# Fitting a minibinder to a strand of LldG/LldF

The starting design was an 87-residue minibinder that lay with its first strand paired against a strand of its target, the L-lactate dehydrogenase complex protein LldG/LldF from Rhodobacterales. All structures and binding effects described here were predicted, and none was measured.

Target sequence: MSARDRILSRIRRATAQGRDEAERREGVRARLAAAGRQTAPTPAGARTPPEAHLAQFEDKLRAVDATVSHVPRLADLPAALAHELRARNLPPSLRMGEEPAFAALDWAGLEVSRGPGRLEEPAALSRAWFGVAETGTLALLSGPDNPVTLTFLAETHFVALRRADILPGLDELWAALRASGRDARTVNLVTGPSRSADIGQVLQLGAHGPVALHVFVIDD

Starting binder: DRLTINHFIGGKNFKDGLPFYGAQIVIEKDGDDVTVTVKISTPPKEIEKTFTKVSADYVPDIKVTYDKVKVTIIDEDGKVFEVTLDN

Backbone model:
């Protein structure tokens, strides 16, 4: 088990312990919320209906040069992706990780390969666990289900995101990640398509970055 | 025990004169010590801070904007530890 997996797993197991532990953790959360005005959503963000968060999210995505389309149900994703590949004059091929939600889908008509991202890959598909409306940011949890290199090595990065997982702001993102029980130790936040030198200075990866980012919002 | 957060900010209109803004936050616990390393890309800067006597369980809160990265750690005893890297 990686050190990062142990940290997230430890935090989640501790929250399941007895009443004294739960009471202490609520005190910690209350102090964090009280310590900073930016730990709570803004009044406008907190009162915004879900449809207004979606509109804001899409506007912010477009402002950072991403594109977005809607898919009624997750089962419709392969057909929507095939359509986008054709519209972009890309081969009917796709790289993805071991995401269980994608494994159950019917990928007939596409050549799917699984694993980490590769150079010269025309398209890759990731799942974002959350979207952040305030900034147009995608949260991707790293692991075999969603290798981080899918984000940077393919020419076009496709991301699936449930409409219900669009959160108002970063404060809500951190709260949702703490509550989720997921054991990923690396969280990748993506705001717009990154260029080929953009990431190497921070991560020391030889990333080439996608030219395009497209988000499928799953409405179901 | 190690947690890495990478925040990638791109797009053609990201801040005049800069190609992108990226931040990496690494939180690593070694015994009772927690070391927080923050690296940013534009301009390249980093800060490393080691906090001592941090309880076994802690809750991180991380905020990244174009002008700063703020990392707050609150341990199970309610102690608050904070580091900020200004862009």
């Amino acid at each position: 088990m990686s050190a990062r997996d142990r940290i997230l797993s430890r935090i989640r197991r501790a929250t399941a312990q007895g009443r004294d532990e739960a009471e202490r953790r609520e005190g910690v959360r209350a102090r964090l919320a009280a310590a900073g005005r930016q730990t709570a959503p803004t009044p406008a963000g907190a009162r915004t209906p879900p449809e207004a968060h979606l509109a804001q999210f899409e506007d912010k995505l477009r402002a950072v040069d991403a594109t977005v389309s809607h898919v009624p149900r997750l089962a419709d994703l392969p057909a929507a992706l095939a359509h986008e590949l054709r519209a972009r004059n890309l081969p009917p091929s796709l790289r993805m990780g071991e995401e269980p939600a994608f494994a159950a889908l019917d990928w007939a008509g596409l050549e799917v390969s699984r694993g980490p991202g590769r150079l010269e890959e025309p398209a890759a598909l990731s799942r974002a666990w959350f979207g952040v409306a305030e900034t147009g940011t995608l949260a991707l949890l790293s692991g075999p289900d969603n290798p981080v290199t899918l984000t940077f090595l393919a020419e076009t990065h496709f991301v699936a995101l449930r409409r219900a997982d669009i959160l108002p702001g970063l404060d809500e993102l951190w709260a949702a990640l703490r509550a989720s029980g997921r054991d990923a130790r690396t969280v990748n936040l993506v705001t717009g398509p990154s260029r080929s030198a953009d990431i190497g200075q921070v991560l020391q990866l030889g990333a080439h970055g996608p030219v395009a980012l497209h988000v499928f919002v799953i409405d179901d | 025990d190690r947690l890495t957060i990478n925040h990638f900010i791109g797009g053609k209109n990201f801040k005049d004169g800069l190609p992108f803004y990226g931040a990496q936050i690494v939180i690593e616990k070694d015994g009772d010590d927690v070391t927080v390393t923050v690296k940013i890309s534009t301009p390249p800067k980093e800060i490393e801070k080691t906090f001592t006597k941090v309880s076994a369980d802690y809750v991180p809160d991380i905020k990244v904007t174009y002008d700063k990265v703020k990392v707050t750690i609150i341990d199970e005893d309610g102690k608050v530890f904070e580091v900020t890297l200004d862009n």

Binder residues T4, N6, F8 and G10 formed a ladder of backbone hydrogen bonds with target R185, V187, L189 and T191. Binder I5 and I62 rested against W174 on a target helix, while loop residues K12 and F20 met target D65 and A197, respectively. Each step mutated the current lead, the best-ranked design up to that point.

## The binder's N-terminus and loops

Step 1 combined D1→A and R2→I at the binder's N-terminus and was predicted to be tolerated. Position 1 had no stable target contact in either form, and isoleucine only grazed target R185, as arginine had. The pose shifted, but the starting design remained the current lead.

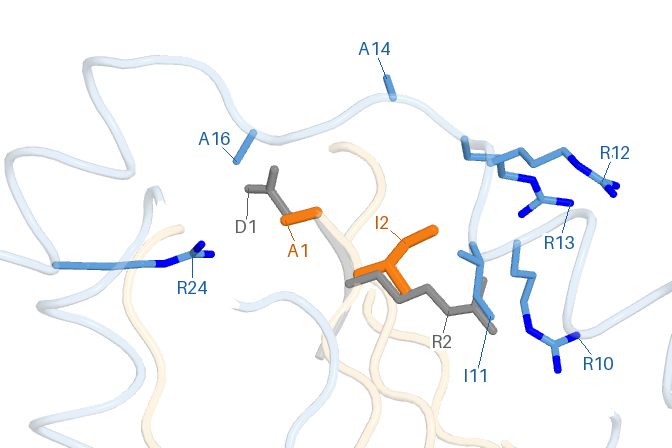
D1→A and R2→I near target R10, R13 and R24, with the old binder overlaid on the new pose, old side chains gray, new ones orange and target residues blue. The close-ups each come from a single predicted structure, whose polar contacts are dashed; only those that persist from model to model count as bonds in the text.

In step 2, E76→I left computed binding about level. The loop glutamate had no regular partner, and isoleucine merely brushed target R25 in a shifted pose. The mutation was not kept.

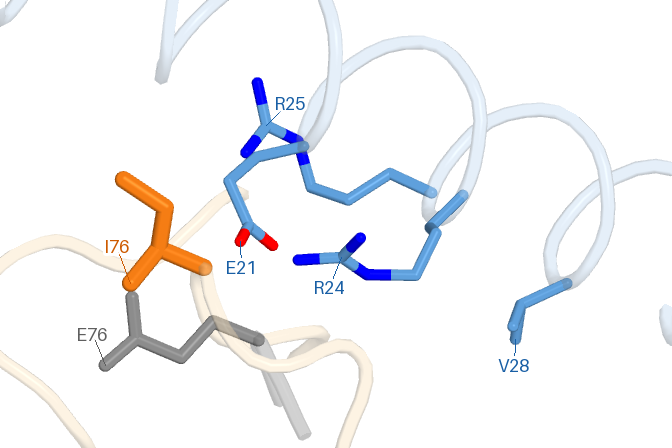
E76→I with target E21, R24, R25 and V28.

Step 3, G11→A in the loop after strand 1, also ranked about the same and was set aside. Glycine had lightly touched target V64, D65 and P193, whereas alanine skimmed only P193. The pose moved and binder Q24 met target I199, with no net benefit.

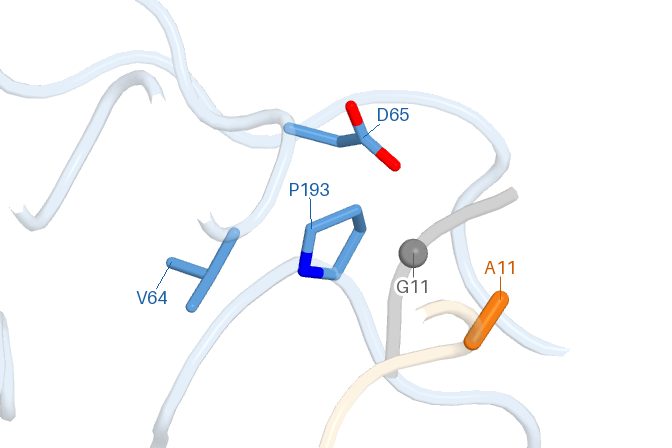
G11→A beside target V64, D65 and P193.

## Strand 1 and the loop at binder position 20

With N6→G in step 4, computed binding went down sharply. Asparagine had sat in the middle of the paired strand, bonding through its backbone to target V187 and L189 and also hydrogen-bonding to N188. The glycine variant could not be placed reliably on the target and was dropped. Losing the side-chain bond may have mattered, as may glycine's tendency to loosen a strand.

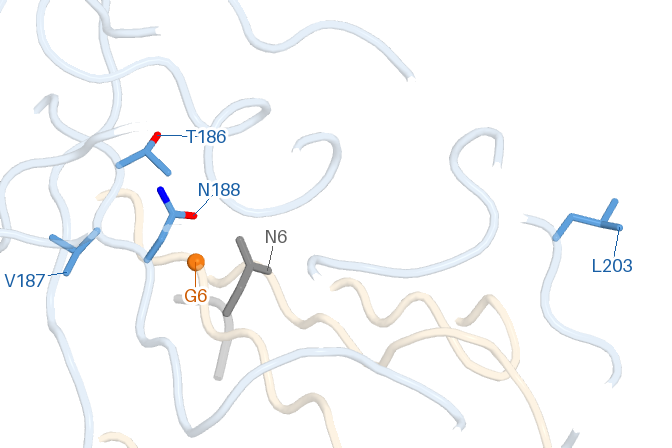
N6→G with target T186, V187, N188 and L203.

Step 5, F20→M, was predicted to be tolerated. Phenylalanine had leaned on target A197, while the more flexible methionine lay along the loop from S194 to A197. In the shifted pose, binder N6 and Q24 also packed against target N188 and I199. The broader contact did not improve the ranking, so F20 stayed.

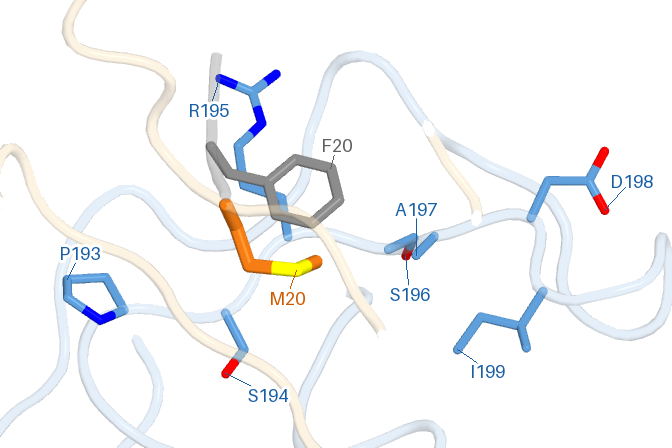
F20→M along target residues P193 to I199.

R2→K, in step 6, made no real difference by the score and was not retained. Lysine preserved the positive charge at the start of strand 1. The pose shifted, and a faint contact with target R185 extended to D183 and A184 without becoming firm.

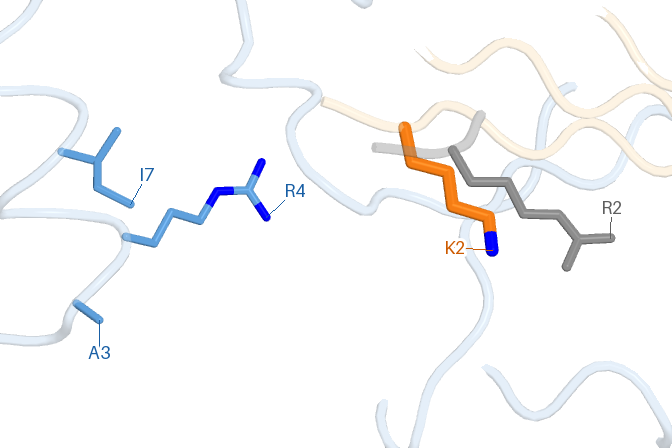
R2→K with target A3, R4 and I7.

## Strand 5, the paired strand and strand 7

Step 7 introduced P60→D in binder strand 5 and was expected to enhance affinity. Proline had made no lasting target contact. After a shift in pose, aspartate lay against R178 on the target helix and engaged it through a backbone hydrogen bond. Removing proline's ring may have freed the strand to settle there, and a negative side chain generally suits an arginine neighbour. This variant became the current lead.

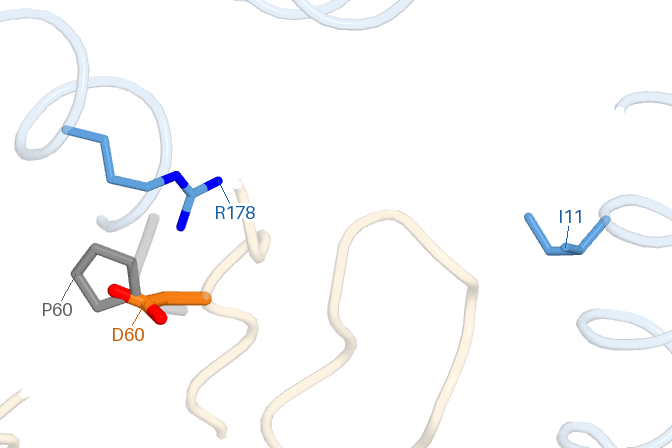
P60→D with target I11 and R178.

In step 8, N6→M ranked far worse than that new lead and was rejected. Asparagine's bonds to the target strand gave way to a model with no trustworthy placement. Methionine fits strands well, so flexibility alone could not explain both this result and the glycine one. Both replacements lacked the side-chain amide, suggesting that the hydrogen bond to target N188 mattered.

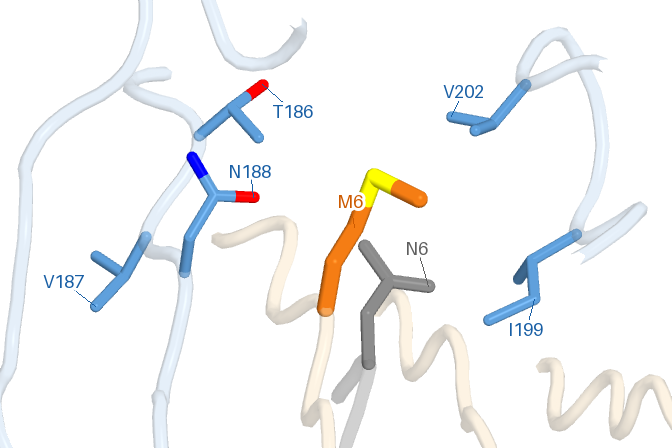
N6→M with target T186, V187, N188, I199 and V202.

Step 9, R2→H, was neutral by the score. Arginine had only skirted target R182 and R185, whereas histidine settled against R185, and binder D1 formed a salt bridge to the same residue as the pose moved. The current lead was unchanged, and position 2 appeared indifferent to the side chains tried.

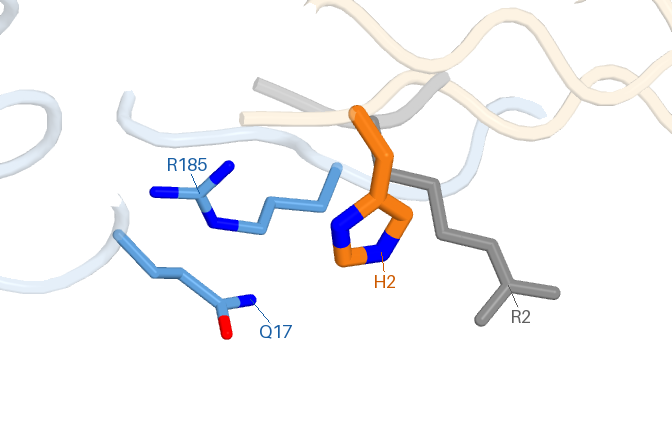
R2→H near target Q17 and R185, with the old binder overlaid on the new pose.

G78→I in strand 7, tested in step 10, was predicted to be severely damaging and was discarded. Glycine had made only glancing contact with target I7, and the variant had no dependable pose. So small a contact did not explain the loss. A bulky, branched side chain may have crowded the site or strained the binder's own fold.

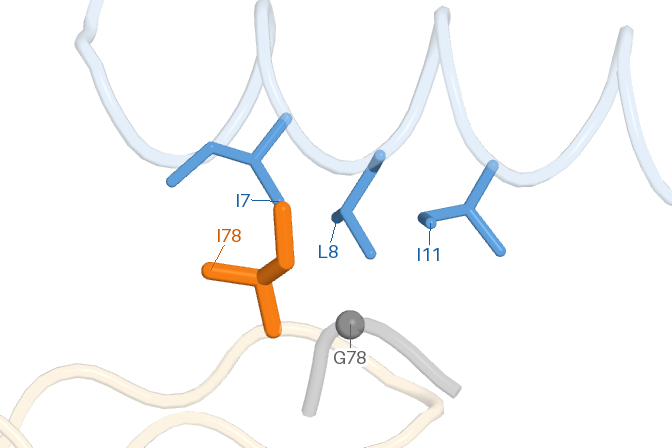
G78→I near target I7, L8 and I11, with the variant overlaid on the earlier pose.

## The target's S194 loop and the strand before it

Step 11 made the mutation F20→D, and computed binding went up. In the current lead, phenylalanine no longer had a consistent target contact. Aspartate hydrogen-bonded to target S194 and to the backbone of R195 and S196, nestling against both serines. A carboxylate readily accepts bonds from hydroxyls and backbone amides, which may explain why it helped where methionine had not. The pose also shifted, giving binder D1 a salt bridge to target R185. D20 was carried forward with D60.

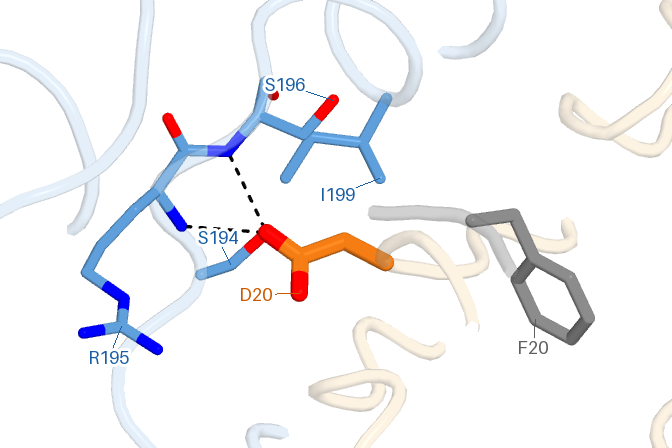
F20→D with target S194, R195, S196 and I199.

Step 12, T4→G, was far inferior by the score, so threonine stayed. It had paired with the backbone of target R185 and V187 and rested on T186, while the glycine variant yielded no credible complex. Glycine can make the same backbone bonds in principle, so the likelier losses were threonine's packing and its preference for a strand shape.

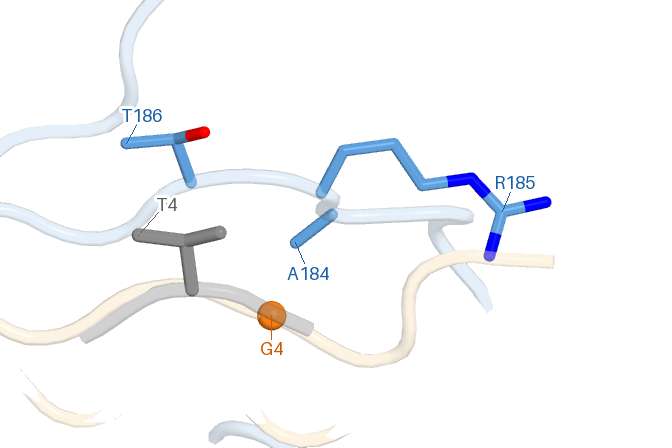
T4→G near target A184, R185 and T186, with the variant overlaid on the earlier pose.

The loop mutation S41→L, in step 13, was expected to reduce affinity and was not adopted. Serine had sat against target D198, and leucine contacted S196 and I199 instead. A small polar residue may have suited this largely polar stretch better than a large hydrophobic one.

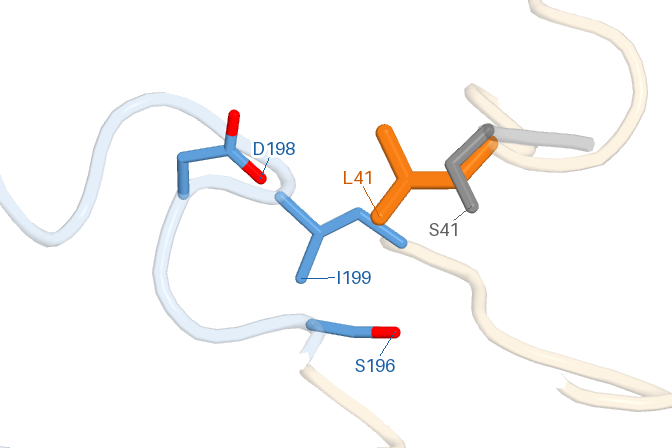
S41→L near target S196, D198 and I199, with the old binder overlaid on the new pose.

## The loop and helix flanking the target strand

Step 14 paired G22→T in strand 2 with I62→V in strand 5, and the variant ranked better. Position 22 exchanged faint contacts with target I199 and V202 for packing against L205, while position 62 lost its light touch on W174. In the new pose, binder F8 traded target I199 for S194, binder G11 made a backbone hydrogen bond to target R195, and binder K12 reached target V64. Neither mutation was tested alone, so neither could take the credit. Both entered the current lead.

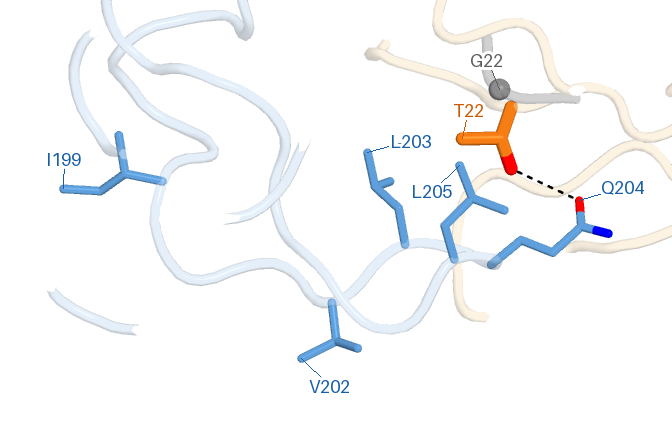
G22→T with target I199 and V202 to L205.

In step 15, D20→Y together with Y58→F was predicted to be damaging. Aspartate had hydrogen-bonded to target S194 and R195 despite the like charge of D198 nearby, but tyrosine held no stable contact. In strand 5, F58 packed against target R178 where Y58 had lacked a partner. The pose moved, undoing the contacts just gained by binder F8, G11 and K12. Losing aspartate was a plausible cause, though the two effects were not separated. Neither mutation was kept.

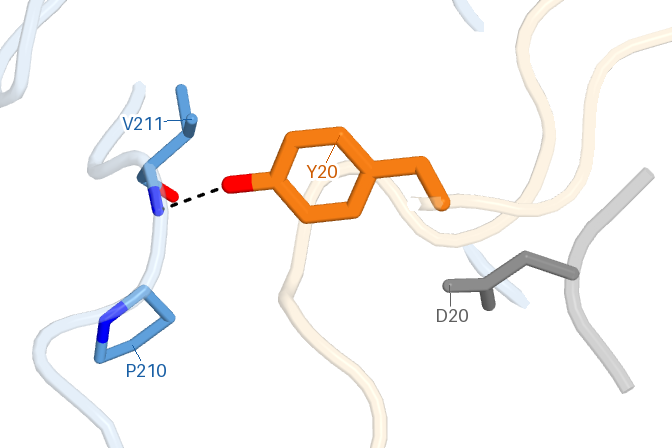
D20→Y with target P210 and V211, with the old binder overlaid on the new pose.

Step 16, T42→N in a binder loop, was predicted to be advantageous and was kept. Neither residue touched the target consistently, so direct contacts did not account for the gain. The pose shifted and binder Y58 came to rest on target R178, hinting at an indirect effect.

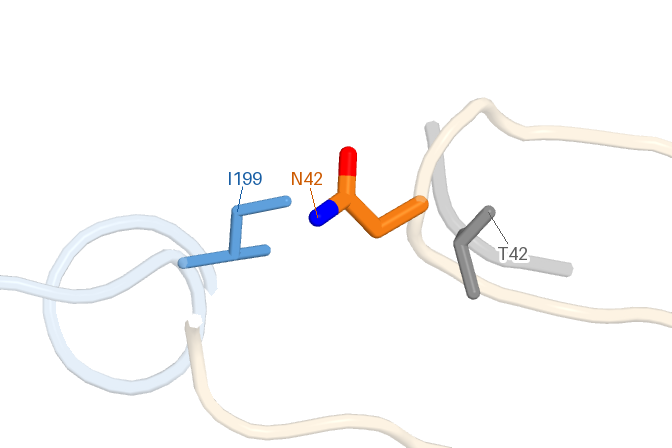
T42→N near target I199, with the old binder overlaid on the new pose.

## The whole interface

The best design carried F20→D, G22→T, T42→N, P60→D and I62→V. It ranked far better than the start, and its interface was predicted with confidence.

Final binder: DRLTINHFIGGKNFKDGLPDYTAQIVIEKDGDDVTVTVKISNPPKEIEKTFTKVSADYVDDVKVTYDKVKVTIIDEDGKVFEVTLDN

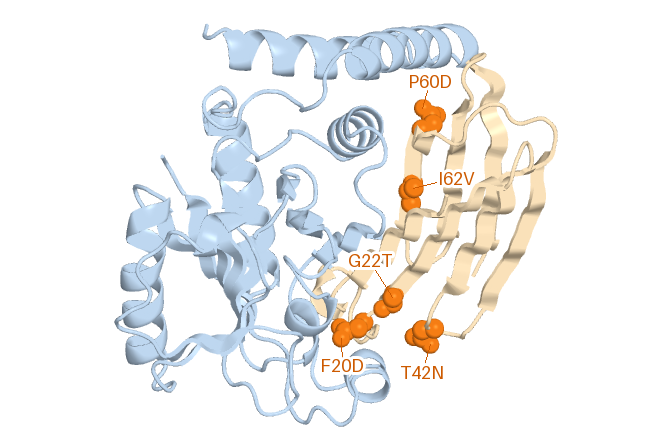
The final complex, with the target pale blue, the binder pale orange and side chains that differ from the start as orange spheres.

The predictions favored an intact first strand, with binder T4, N6, F8 and G10 paired along target R185 to T191. Position 4 did best with strand-forming threonine, and position 6 with asparagine, whose amide could reach target N188. At position 20, a short hydrogen-bond acceptor, aspartate, suited the target's S194 loop.

At the target helix, the favored design placed hydrophobic binder residues I5, V59 and V62 against W174. Binder Y58 and the backbones of V59 and D60 engaged target R178, with aspartate preferred to proline at position 60. T22 and V62 were supported only as a pair, and N42 helped without a direct contact.

The predictions argued against glycine at binder positions 4 and 6, methionine at 6, leucine at 41, isoleucine at 78, and Y20 combined with F58. Mutations at positions 1, 2, 11 and 76 changed little. Overall, they favored preserving the paired strand and matching the polar groups beside it over adding hydrophobic bulk.